A binder for this SUI1 domain-containing protein, from the fish group Euteleosteomorpha, faces a mixed chemical problem. The site spans strands and loops, with greasy, polar and charged side chains close together, and covering any polar group means paying for the water it loses.

Target sequence: MQECHQFVFPGQEPLTKKGHLDPIDISVASRGSNKKVTLIKNLELYGLDPTVVSTALQRRVQASAVLQPLPGAKDRVIVQVQGNQIHHVGNLLLDHYKVPRKFIQGLEKAQKGGKKK

Starting binder, a helical miniprotein of 71 residues: SPAMAGYRAEFLRLVRERHGEDHAETFSELIEKALASGSPEILRSLFKVMLLNYKKDPEIAAVVRSLLRAQ

Predicted complex (target, then binder):
Amino acid sequence: MQECHQFVFPGQEPLTKKGHLDPIDISVASRGSNKKVTLIKNLELYGLDPTVVSTALQRRVQASAVLQPLPGAKDRVIVQVQGNQIHHVGNLLLDHYKVPRKFIQGLEKAQKGGKKK
Amino acid sequence: SPAMAGYRAEFLRLVRERHGEDHAETFSELIEKALASGSPEILRSLFKVMLLNYKKDPEIAAVVRSLLRAQ
């Protein structure tokens, strides 16, 4: 039962104003003091609960994960994970949540942080 | 607001103690950015997200609710 949230196919209802569906975006950003964080946004557009995903990520990568507001959006958030975790985020979305790869942007940058944690 | 500064310090202290330095540094930076924006709506949104992060800790949640009231 836990972590049984399923990908909701985006064609079931309008998700954007122009019929374009923004992909789940995974990126790495610097947080002052030379630390890296991994940012994941647009989970809600695919029916994924960011709180559930944040908890699952924290457990799987053994790194701090928090939610922060998505600028310009009222009830949407960014999941922030400590470190360069693109590889683990990608695996969670593809293998556990079964998100089709075409709906995920940013996976190509995983090689820079190939180490876990 | 002087009340908000007190609740902010209490929030960060509890989070650092119970959830670690990474959590505390993250919200310290986000609060500073939200305050610098001058936007009450940005600050309120951040406080709501702080509540989401820590809703299972009643003491931290109470401090965040105090921040929401003080703004």

Every structure and binding verdict here comes from a computed model of the interface, not a measurement. Each mutant is compared with the current lead, the best design so far.

## Mutant 1: E25K

Problem: Suppose E25K enters the binder's second helix. What happens to binding?

Solution: It is predicted to weaken. The mutation reverses a charge, but neither version settles reliably on the target, so contacts cannot explain the loss.

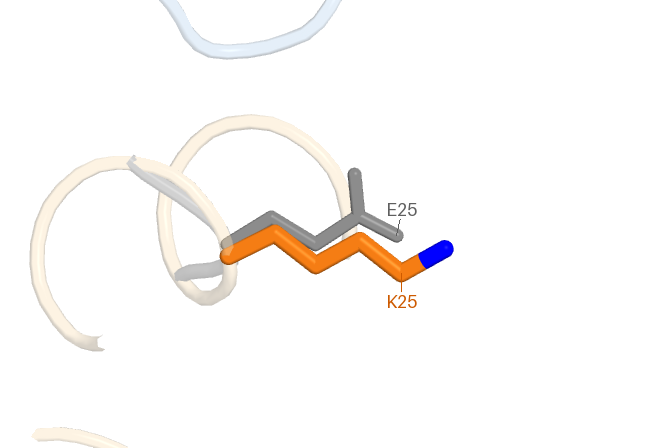
E25K, with the old binder overlaid on the new pose, shows the old side chain in gray and the new in orange, while target residues, blue elsewhere, are too distant to appear. Throughout, dashed lines are the polar contacts of just the one model drawn; the discussion ignores those that don't recur across predictions.

## Mutant 2: L46F

Problem: Is L46F, in helix 3, a weaker or stronger partner for the target?

Solution: Weaker, the model suggests. An aromatic ring replaces leucine, but the binder's placement stays uncertain, and so does the cause.

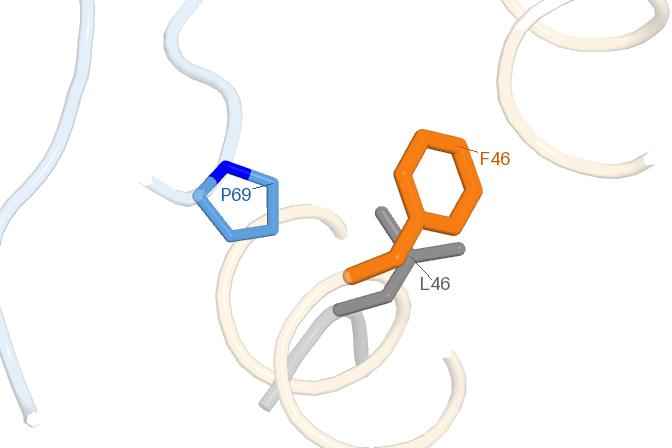
L46F beside the target's Pro69.

## Mutant 3: S45R

Problem: What does S45R, also in helix 3, do to affinity?

Solution: It raises predicted affinity, and this mutant becomes the current lead. The previously unplaced binder now docks, with Arg45 hydrogen bonding to the backbone of target Leu70 and Ala73. Arginine's length and multiple donors probably reach what serine cannot.

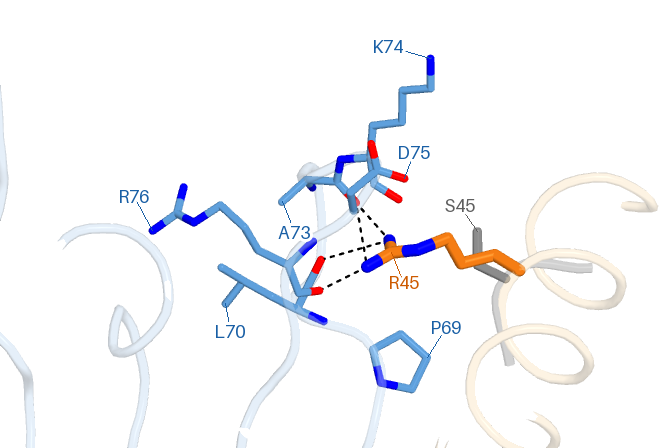
S45R with target Pro69, Leu70 and Ala73 through Arg76.

## Mutant 4: R45F

Problem: Suppose we follow with R45F. How does binding respond?

Solution: It is expected to weaken sharply. The backbone hydrogen bonds go, along with any dependable docking. Phenylalanine's ring cannot donate such bonds, suggesting that bulk alone is insufficient.

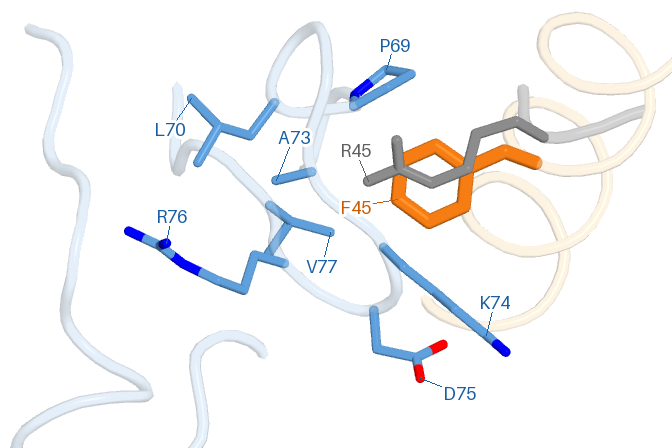
R45F with target Pro69, Leu70 and Ala73 through Val77.

## Mutant 5: H23P

Problem: Does H23P, in helix 2, make a weaker or stronger partner?

Solution: Far stronger, by prediction, and it joins S45R in the current lead. His23 hydrogen bonds to target Gln58 and the Ala65 backbone, and touches Ser64 and Val66. Pro23 keeps only Ser64, which binder Asp22 stops contacting. Lost contacts hardly explain a gain, though proline may usefully stiffen the start of the helix.

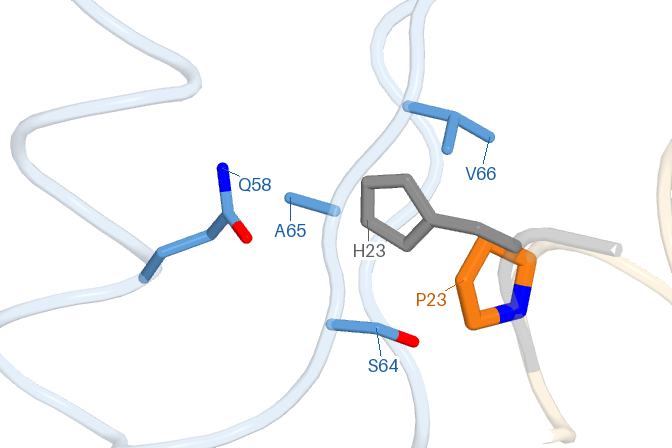
H23P with target Gln58, Ser64, Ala65 and Val66.

## Mutant 6: E25D

Problem: How does E25D affect affinity?

Solution: Predicted affinity falls. In the current lead, Glu25 forms a salt bridge with target Lys35, whereas Asp25 holds no lasting contact. The charge is the same, but aspartate is one carbon shorter and probably lacks the reach.

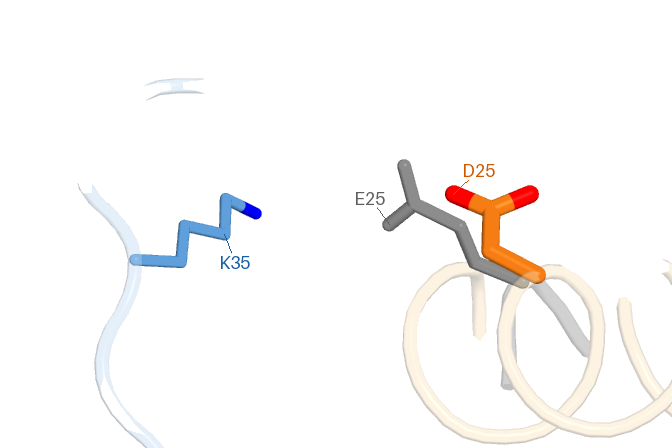
E25D beside target Lys35.

## Mutant 7: R18K

Problem: Suppose helix 1 takes R18K. What happens to binding?

Solution: It weakens greatly in the model. Neither residue steadily touches the target, so the contacts leave the cost of this conservative swap unexplained.

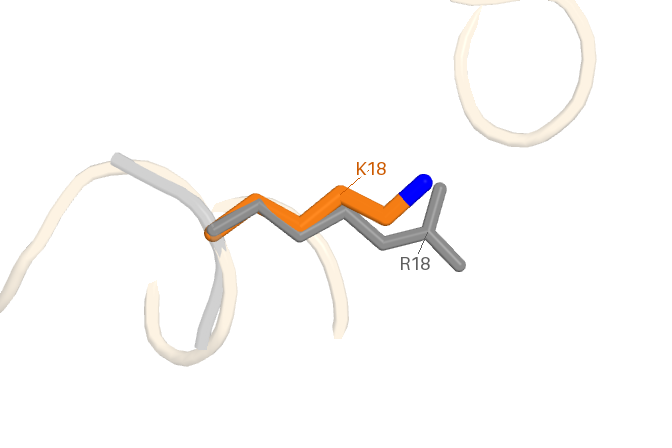
R18K, with no target residue close enough to draw.

## Mutant 8: V64L

Problem: Is the binder a weaker or stronger partner with V64L in helix 4?

Solution: Weaker, as modelled. Neither side chain engages the target, but binder Pro23 loses its contact with target Ser64. The larger leucine may shift the helices against one another.

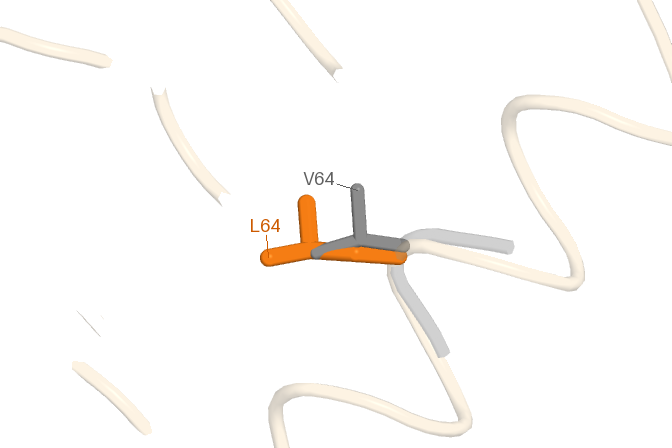
V64L, with no target residue within drawing range.

## Mutant 9: E29Q

Problem: What does E29Q, in helix 2, do to affinity?

Solution: It lowers predicted affinity steeply. Glu29 makes a salt bridge with target Arg31, and with glutamine the binder has no clear placement. The two side chains are similar in size, which points to the charge as what matters.

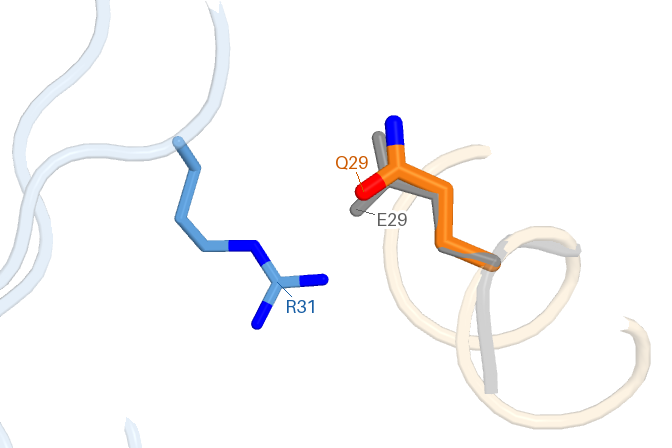
E29Q overlaid on the earlier design's pose, beside target Arg31.

## Mutant 10: E25L

Problem: Suppose we introduce E25L. How does binding fare?

Solution: Much worse, the prediction says. Leucine cannot keep the salt bridge to target Lys35, and docking becomes uncertain. With lysine and aspartate also losing here, both negative charge and length seem useful.

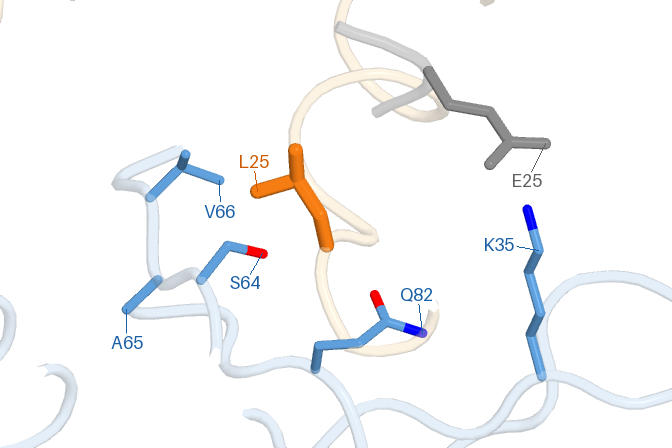
E25L overlaid on the earlier pose, with target Lys35, Ser64 through Val66, and Gln82.

## Mutant 11: H19K

Problem: Is H19K, in helix 1, a weaker or stronger partner?

Solution: Stronger, according to the model, so the current lead now carries S45R, H23P and H19K. Neither histidine nor lysine keeps a contact with the target, so any benefit is presumably indirect.

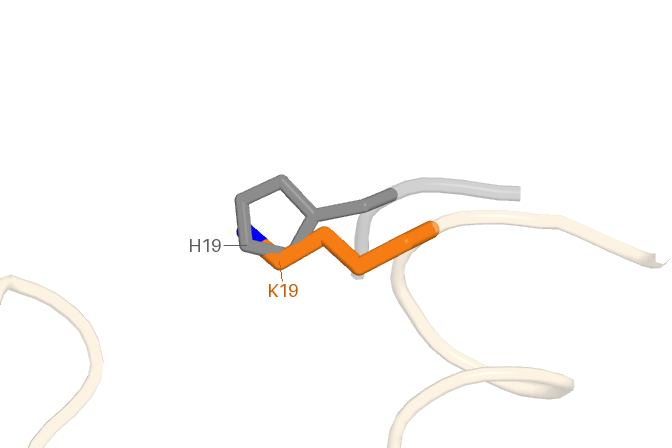
H19K, with no target residue near enough to show.

## Mutant 12: D22Y

Problem: What does D22Y, in helix 2, do to affinity?

Solution: It leaves predicted affinity about the same, and Asp22 stays. Aspartate pairs with target Lys35 and touches Gln82. Tyrosine gives up the salt bridge but lies against Arg31, Val37, Ser64 and Gln82, and hydrogen bonds to Gln80. Meanwhile binder Thr26 loses its own bond to Gln80 and gains contact with target Val66, which binder Asn53 releases. Gains and losses plausibly cancel.

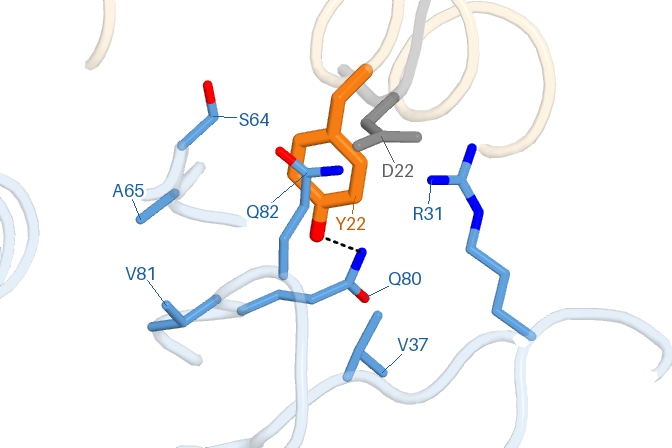
D22Y among target residues including Arg31, Val37, Ser64, Gln80 and Gln82.

## Mutant 13: N53E

Problem: Suppose N53E goes into helix 3. What happens to binding?

Solution: It is predicted to drop sharply. Asn53 rests against target Val66 and Leu67 and hydrogen bonds to the Leu67 backbone, while the mutant finds no reliable fit. Glutamate lacks the amide's donor and may bury an unpaired charge.

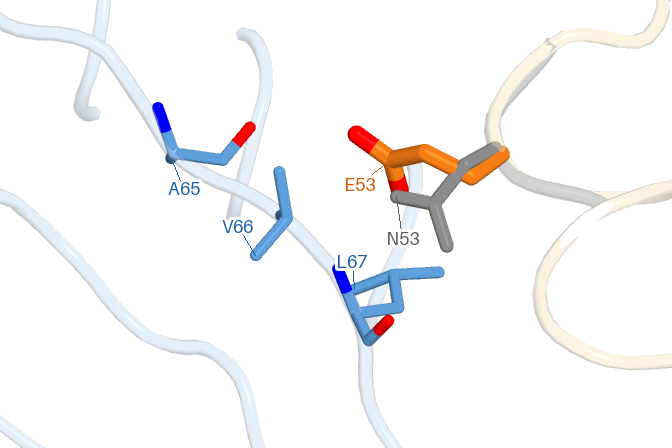
N53E overlaid on the earlier pose, with target Ala65, Val66 and Leu67.

## Mutant 14: E29R

Problem: Does E29R make a weaker or stronger partner?

Solution: Far weaker, by prediction. The salt bridge to target Arg31 disappears, as does a settled placement. Two arginines may repel, although neutral glutamine suggests that losing the acid is damaging enough.

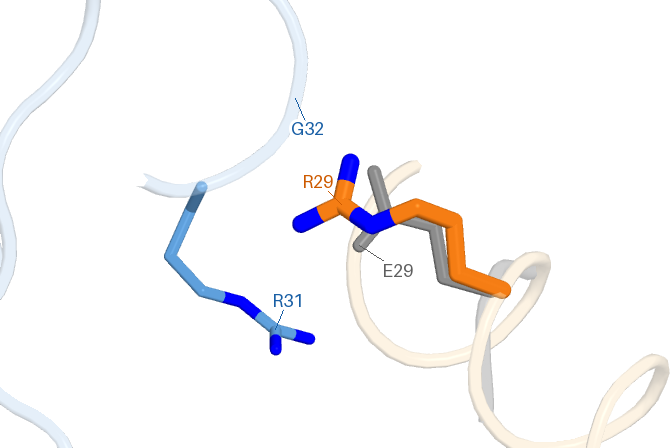
E29R overlaid on the earlier pose, with target Arg31 and Gly32.

## Mutant 15: L52K

Problem: How does L52K, in helix 3, change affinity?

Solution: Computed affinity falls a long way. Leu52 nestles against target Leu67, and the lysine version no longer docks convincingly. A charged tip probably suits this greasy contact poorly.

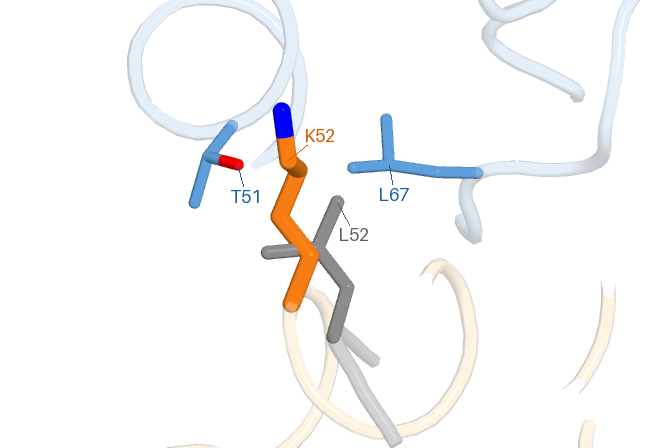
L52K with target Thr51 and Leu67.

## Mutant 16: L52M

Problem: Suppose the mutation is L52M instead. What happens to binding?

Solution: Little change is predicted, and the current lead keeps leucine. Methionine preserves the contact with target Leu67 and adds Val77. Hydrophobic character seems more important here than exact shape.

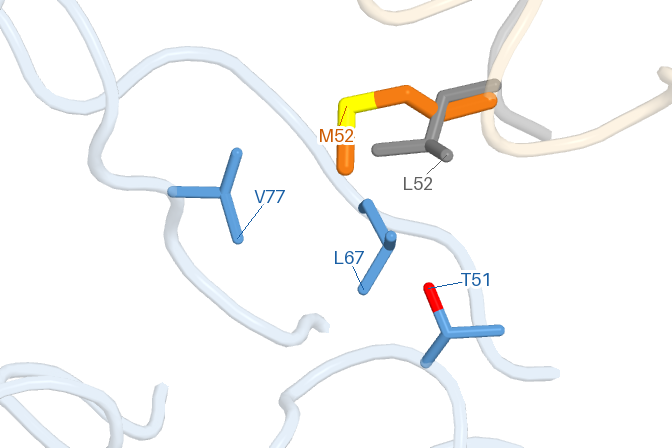
L52M with target Thr51, Leu67 and Val77.

## Mutant 17: L30W

Problem: Is L30W, in helix 2, a weaker or stronger partner?

Solution: Much weaker, as modelled. Leu30 sits against target Gln68, but with tryptophan the binder's position is unresolved. The double ring may be too large for the space.

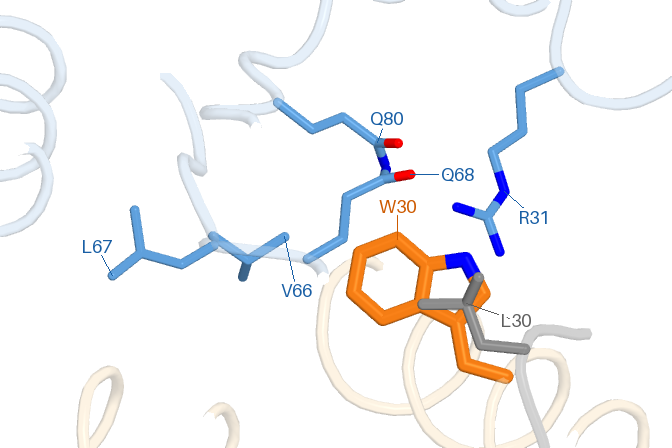
L30W with target Arg31, Val66 through Gln68, and Gln80.

## Mutant 18: R45E

Problem: What does R45E do to affinity?

Solution: It cuts predicted affinity severely. In the current lead, Arg45 lies against target Pro69 and Asp75 and hydrogen bonds to the backbone of Lys74 and Arg76. Glutamate loses these contacts and puts a negative charge near Asp75, probably causing repulsion.

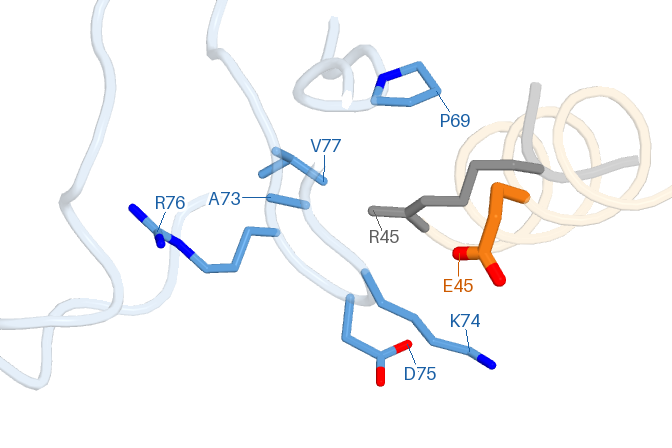
R45E with target Pro69 and Ala73 through Val77.

## What this target wants

The best design combines H19K, H23P and S45R. It has a confidently modelled interface and far better predicted binding than the start.

Final sequence: SPAMAGYRAEFLRLVRERKGEDPAETFSELIEKALASGSPEILRRLFKVMLLNYKKDPEIAAVVRSLLRAQ

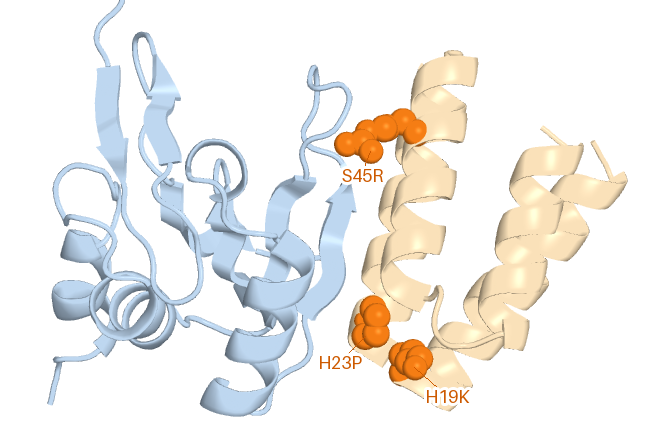
The final complex, with the target pale blue, the binder pale orange and the side chains from H19K, H23P and S45R as orange spheres.

The predictions favor an interface carried by binder helices 2 and 3. Hydrophobic Phe27, Leu30, Leu46, Val49 and Leu52 cover the target strand from Val66 to Pro69, with Val49 also reaching Val77. Binder Arg45 grips the backbone of a target loop, Asn53 bonds to the backbone of target Leu67, and Thr26 bonds to target Gln80.

They also favor acids facing the target's positive charges: Glu29 for Arg31 and Asp22 for Lys35, although tyrosine does about as well at 22. Binder Glu25, Pro23, Arg18 and Lys19 are preferred too, despite lacking steady target contacts in the final model.

On the binder, the predictions argue against replacing Arg45, removing the charge at 29, shortening or removing the acid at 25, placing lysine at 52 or glutamate at 53, and adding bulk at 30, 46 or 64.